Interviewer: The target is the N-terminal domain of Lon protease from Trichlorobacter lovleyi: LPLLPIRDVVVYPFMIIPLFVGREMSIKAVDQALAGDRMIMLATQHDIGDEDPTPDKIYNVGTVAMIMRMLKLPDGRVKILVQGLVKARIAEFVEFKPFHTVRIERLVEPVAVDNLETEALMRTVREQLAKIAELGKQISPEVMVILENITDPGSMADLIASNLGLKLSEAQMLLEIEDPVRRLTKVNDLLAREH

The starting nanobody, numbered sequentially along its chain, is: EVQVVESGGGLVQPGGSLRLSCAASGFTLNPDIYSLGWYRQAPGNQHERVAIIELMDETEYPDSVKGRFTISRDNAKNTGYLQMNSLKSEDTAVYYCATTPGIYAPYKLTYWGQGTQVTVSS

Computed backbone of the complex, before any changes:
Amino acid sequence: LPLLPIRDVVVYPFMIIPLFVGREMSIKAVDQALAGDRMIMLATQHDIGDEDPTPDKIYNVGTVAMIMRMLKLPDGRVKILVQGLVKARIAEFVEFKPFHTVRIERLVEPVAVDNLETEALMRTVREQLAKIAELGKQISPEVMVILENITDPGSMADLIASNLGLKLSEAQMLLEIEDPVRRLTKVNDLLAREH
Amino acid sequence: EVQVVESGGGLVQPGGSLRLSCAASGFTLNPDIYSLGWYRQAPGNQHERVAIIELMDETEYPDSVKGRFTISRDNAKNTGYLQMNSLKSEDTAVYYCATTPGIYAPYKLTYWGQGTQVTVSS
């Protein structure tokens, strides 16, 4: 897959988000994906300011995404709309020019344990979010409505994480937690800090 | 709290024009987040989509209205529009706007307006 190193956000499965792409190598990777099956590997880089990150400066766990739309901007950047599909680990860097090409391994999420403890955690998380919204934090009403309708703790964790404005390292750490209940537990801890 | 409200419907002669408005409240109608569509339903018919702005502003129209209807939005006014020109009697229907945030692929949350009547008659 073509690799798109991301500077300032971690992309989770099922999220639909816009990305701005300005680096020439990254634009070529997008063009290659669009010429094929529209699939691209998204992986966050360690340092936002790194213009040409080497493989060791890119997090090894990312998200395979589909490019839904692409728009060329007047300033020469490209804006893409992506949908996250599945977590993956970079197994190998295959090529480096004209852009990075990687082989990936899918990361299968374990089935969440369906018990009273998990349900209580989900209720606690929703209560914490409601308090944060009352305190003037910028969580959009549509996100809150969607969260009320999510029954999967992993998806709940991911949607919250994508809307909390986390530090890049914290958002990446969450992406790397495979167990959905453990991931939601960590999100709950981070929400308590925002209180 | 979160809602869309249509306005601008009414009675118009064949060949005339109307501009419908879709005012959003309780959220910002951001083109990077929301698609916006116009639908119509005449008595006894199913809903028909007559225009859509997809995320990142790509528009589509069915052949029945292409060239006559134009969908747009004004982000500063938090409002979408449907310009309807060269109206025909078969355009008579209740017109609805609907908007859907593209945030989380598995869950589609569509906000529908209450509708506005458009009647094209001599």

Designer: Every structure and effect on binding described here comes from calculation rather than measurement.

Interviewer: What does G26V, in the binder's CDR1, do?

Designer: Predicted affinity is essentially unchanged, so the starting design remains the incumbent. Glycine grazes target P141 and valine grazes target E142, neither making a substantial contact.

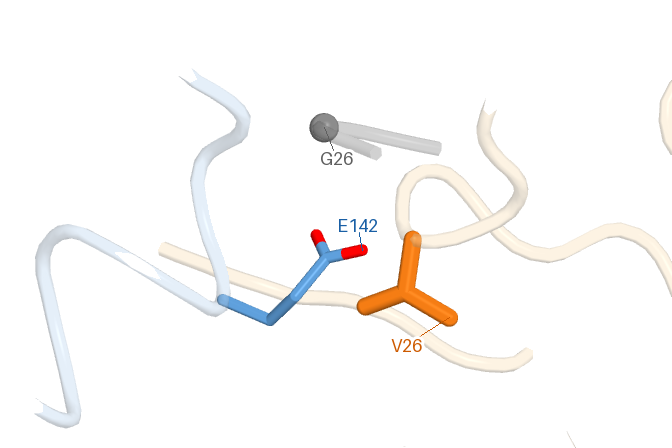
G26V near target E142, with the old residue gray, the new one orange and target residues blue. Here and below, any dashes link polar atoms that lie close in one sampled model; the text counts only contacts that most of the models share.

Interviewer: How about E54W in CDR2, with G102W and Y107N in CDR3?

Designer: That candidate is far inferior by the score and is dropped. In the incumbent, E54 rests against target R69, G102 skims target I16, and Y107 lies on target I146 and hydrogen-bonds to N149. The mutant cannot be placed reliably on the target, and no single mutation can be blamed.

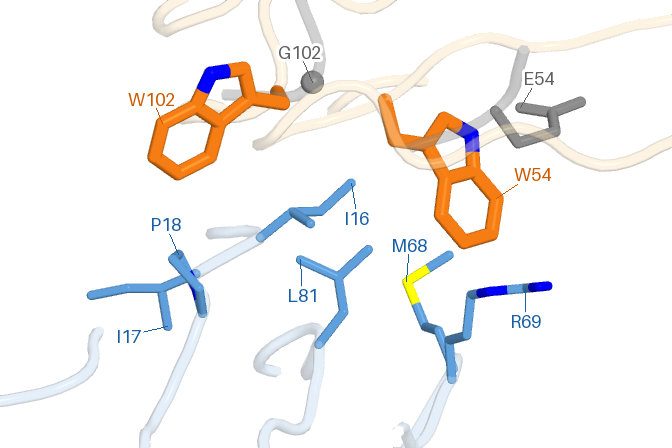
G102W and E54W with target I16, I17, P18, M68, R69 and L81.

Interviewer: And G26W?

Designer: It is predicted to be harmful, so glycine stays. Tryptophan does settle against target P141, but binder M56, P101 and I103 lose packing against target R69, E142 and V143, respectively. The bulky ring may nudge the other loops out of position.

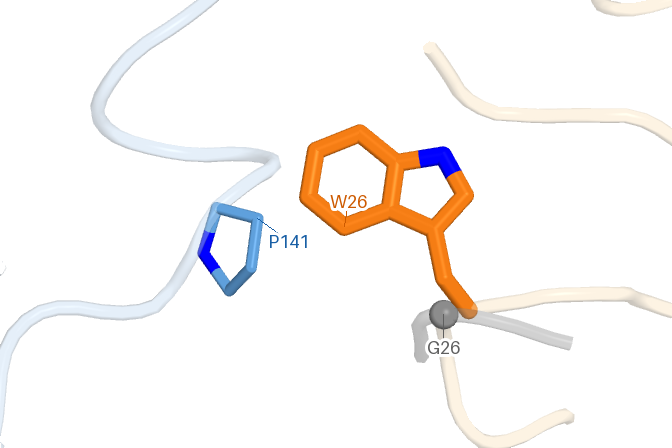
G26W beside target P141.

Interviewer: What happens with L55D in CDR2?

Designer: Predicted affinity decreases sharply, and leucine is retained. It sits against target L81, whereas the aspartate version has no dependable modelled arrangement. Putting a charge against that hydrophobic side chain is probably costly.

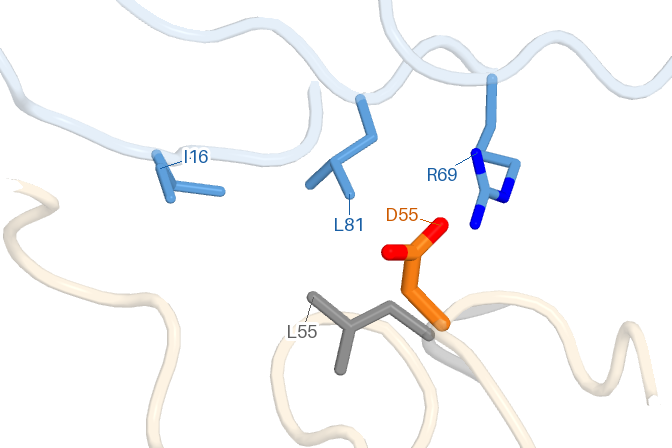
L55D with target I16, R69 and L81.

Interviewer: What about E54W alone?

Designer: It is probably inferior by the score and is not kept. Both side chains lie against target R69, but tryptophan lacks the negative charge that presumably suits an arginine neighbor.

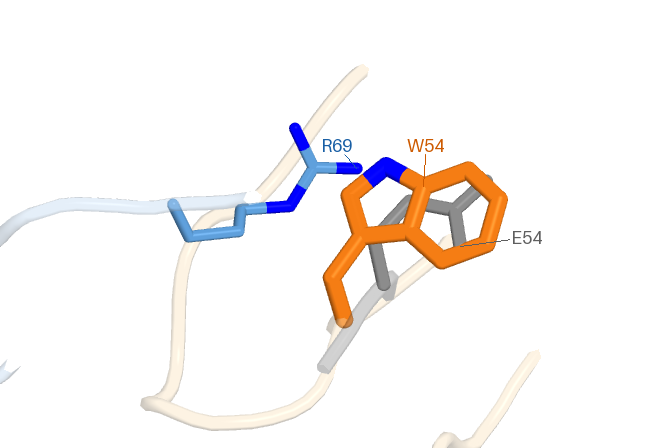
E54W beside target R69.

Interviewer: How does I33R in CDR1 fare alongside M56I in CDR2?

Designer: The calculation favors the pair, which becomes the incumbent. Where I33 only brushes target E142, arginine forms a salt bridge with it and a hydrogen bond to target N163. I56 preserves methionine's packing against target R69, K79, I80 and L81, while binder Y104 loses its hydrogen bond to target S155. Either mutation, or both, could account for the gain.

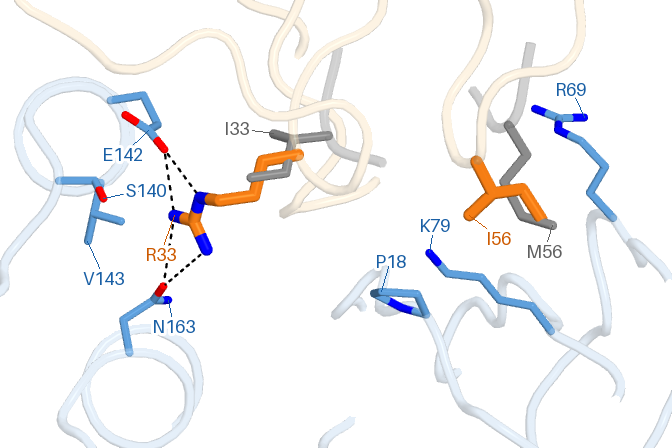
M56I and I33R with target P18, R69, K79, E142 and N163.

Interviewer: What does Y104F do in CDR3?

Designer: Predicted affinity decreases, so the incumbent stands. Without its hydroxyl, the ring stays on target F14 but trades M15, I146 and I150 for S155, D158 and L159. Binder Y107 also loses its hydrogen bond to target N149, and binder E54 its salt bridge to target R69, which may explain the cost.

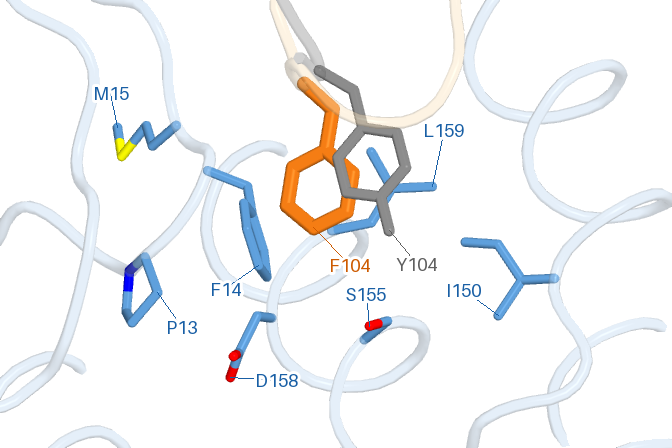
Y104F among target F14, M15, I150, S155, D158 and L159.

Interviewer: And E58I in CDR2?

Designer: It is slightly superior by the score and carries forward. Isoleucine gives up glutamate's salt bridge to target R69 but still leans on that residue. Nonpolar contact with the arginine seems sufficient here, perhaps because binder E54 already supplies a countercharge.

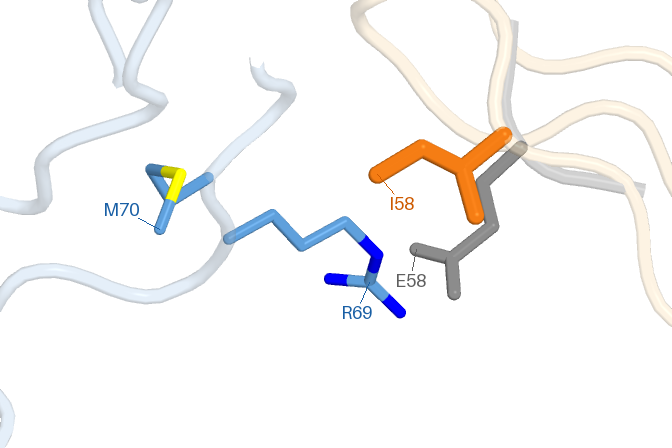
E58I with target R69 and M70.

Interviewer: What comes of G102Q in CDR3?

Designer: Predicted affinity increases, and glutamine joins the incumbent. Like glycine, it makes only glancing contact with target I16, while binder E54 loses packing against target R69. The contacts do not explain this gain.

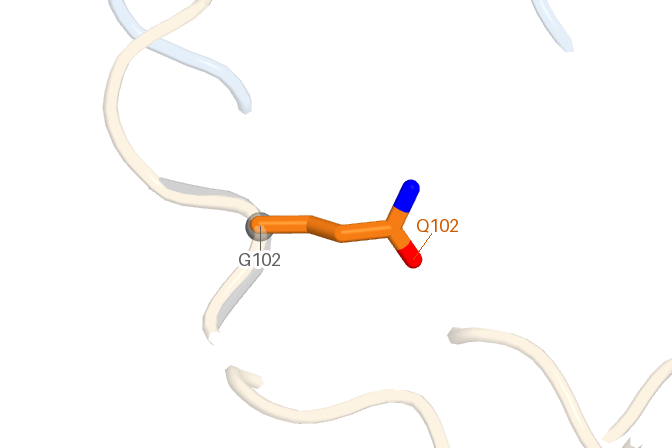
G102Q, with no target residue near enough to be drawn.

Interviewer: How about E54D?

Designer: It is predicted to be slightly helpful and is kept. Aspartate maintains the salt bridge to target R69 and adds packing against it, while binder I58 reaches target L71. The shorter acid may let CDR2 sit more snugly.

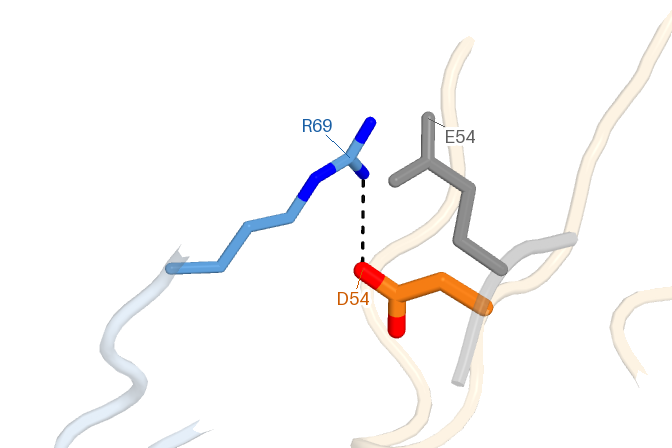
E54D beside target R69.

Interviewer: What about Y34H in CDR1, with P101F and Y104F in CDR3?

Designer: The calculation slightly favors this candidate, so all three carry forward. H34 keeps tyrosine's hydrogen bond to target E142, though not its packing. F101 extends proline's contact with E142 to the hydrophobic V143 and I146 on the same target helix. F104 again shifts toward target S155, D158 and L159, and binder R33 loses its salt bridge. Since Y104F alone is disfavored in an earlier background, its companions may be compensating, but their contributions cannot be separated.

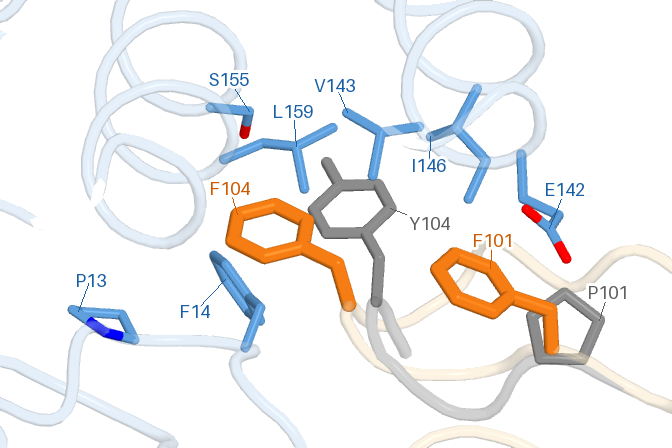
Y104F and P101F with target F14, E142, V143, I146, S155 and L159.

Interviewer: And F101L?

Designer: It is predicted to be harmless, with no gain, so F101 stays. Leucine holds target E142 and I146 but misses V143, suggesting that a smaller hydrophobic residue covers what matters.

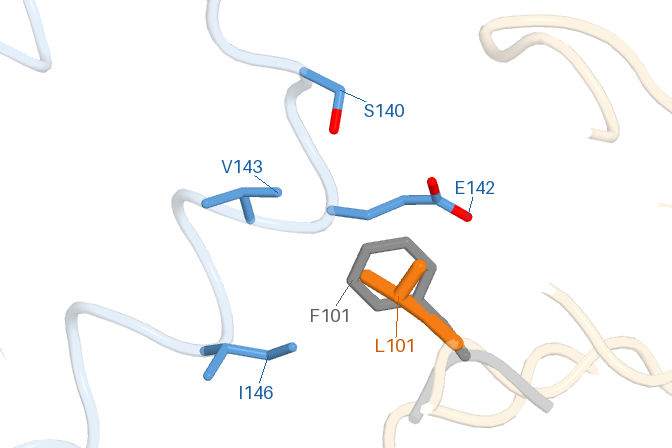
F101L with target S140, E142, V143 and I146.

Interviewer: What happens with Q102N and F104L together?

Designer: The pair is inferior by the score and is set aside. Q102 rests on target I16 in this incumbent, while the shorter asparagine hardly reaches it. L104 retains target F14 and L159 but loses S155 and D158. Either loss of reach could be responsible.

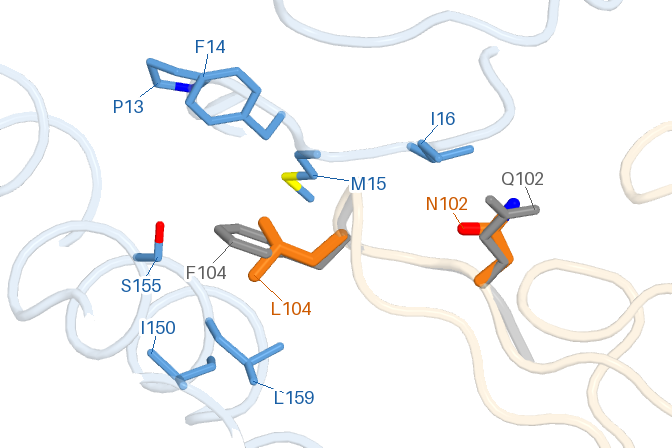
F104L and Q102N with target F14, I16, S155 and L159.

Interviewer: How does A105F in CDR3 fare?

Designer: It is level with the incumbent by the score, and alanine remains. The ring adds packing against target F14 and Q83, but both residues make the same backbone hydrogen bond to F14, which may be this position's main contribution.

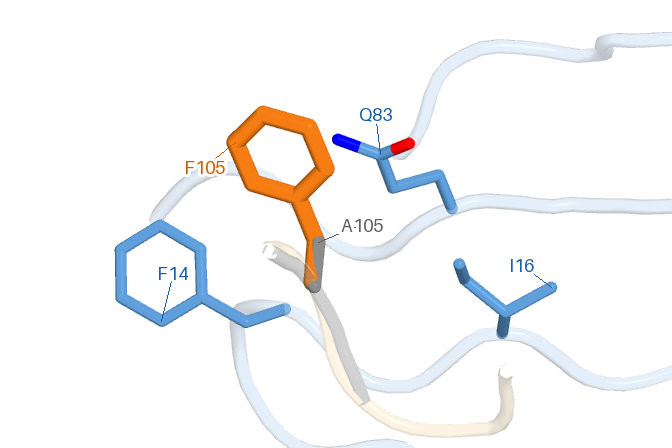
A105F with target F14, I16 and Q83.

Interviewer: What about S35I in CDR1, with F101L and Q102K?

Designer: Predicted affinity hardly moves, and none is adopted. Neither residue at binder position 35 engages the target consistently. L101 again misses target V143, and K102 lies against target I16 as glutamine does, plausibly through its long aliphatic stem.

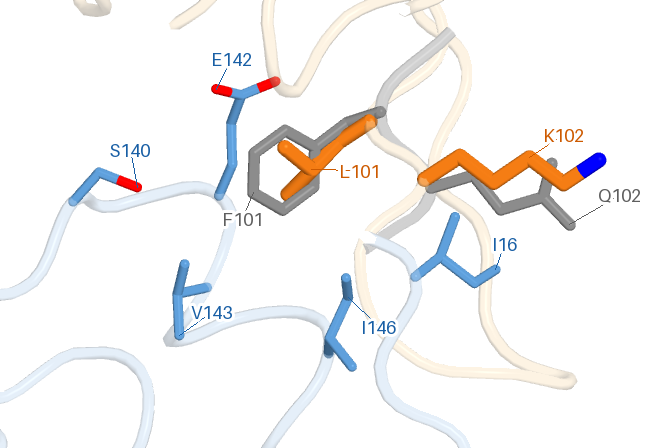
F101L and Q102K with target I16, E142, V143 and I146.

Interviewer: And I103Y in CDR3?

Designer: The calculation has no real preference, so isoleucine stays. Tyrosine preserves the backbone hydrogen bond to target I16, adds packing against M15, I17, L159 and S162, and hydrogen-bonds to S162. However, binder Q102 and Y107 lose packing against target I16 and N149, possibly offsetting those additions.

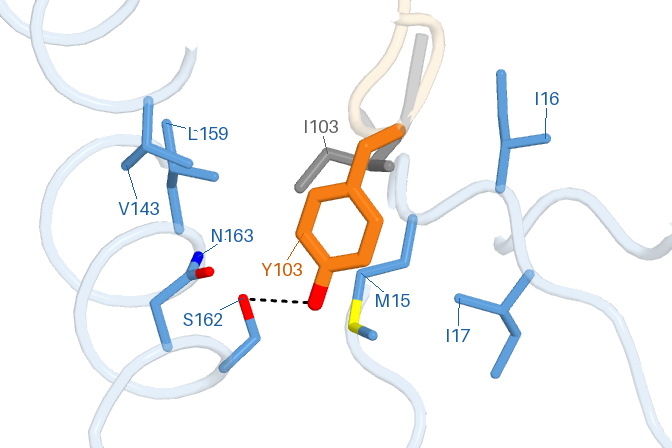
I103Y among target M15, I16, I17, L159 and S162.

Interviewer: What does I56M do in CDR2?

Designer: Restoring methionine is predicted to be harmful, so I56 stays. Both touch target R69, M70, K79, I80 and L81, but methionine loses P18, and binder I58 loses target L71. The stiffer, branched isoleucine appears to fit these strands better, suggesting that it contributes to the earlier gain alongside I33R.

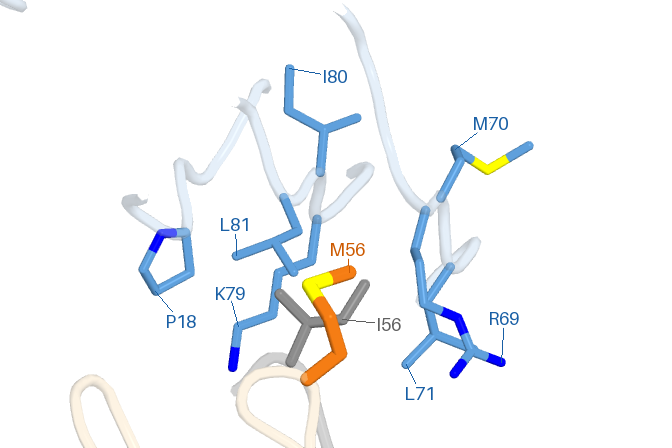
I56M with target P18, R69, M70, L71, K79, I80 and L81.

Interviewer: Which design is best overall?

Designer: The incumbent carrying I33R, Y34H, E54D, M56I, E58I, P101F, G102Q and Y104F. It is far superior to the start by the score, and its interface is modelled with confidence.

Its sequence is: EVQVVESGGGLVQPGGSLRLSCAASGFTLNPDRHSLGWYRQAPGNQHERVAIIDLIDITEYPDSVKGRFTISRDNAKNTGYLQMNSLKSEDTAVYYCATTFQIFAPYKLTYWGQGTQVTVSS

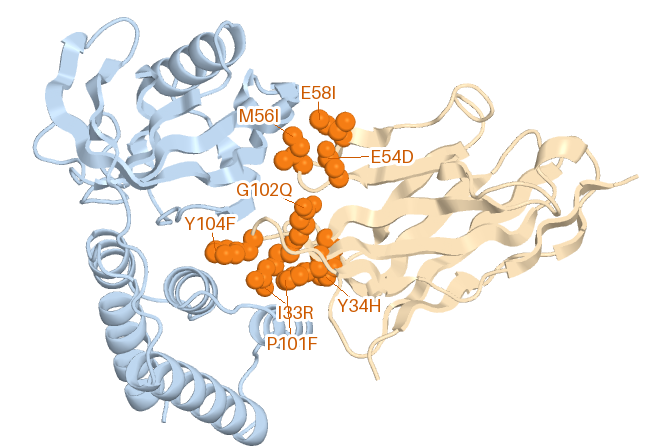
The final complex, with the target pale blue, the binder pale orange and mutated side chains as orange spheres.

Interviewer: What does this target want from a binder?

Designer: Against the target strands bearing R69 and L81, the predictions favor a short acid at binder position 54 for the arginine, then hydrophobic residues: leucine at 55 and isoleucine at 56 and 58.

In CDR3, positions 103 and 105 form backbone hydrogen bonds with target I16 and F14, and aromatic replacements bring no predicted gain. The favored design has glutamine at 102, a hydrophobic residue at 101 against target I146, and aromatic rings at 104, by target F14, and 107, by target N149. In CDR1, R33 and H34 offer hydrogen bonds to target N163 and E142, though neither mutation is assessed alone.

The predictions argue against aspartate at binder position 55, methionine at 56, tryptophan at 26 and probably 54, Y104F on its own, and shortening 102 and 104 together. Extra contacts alone do not guarantee higher predicted affinity.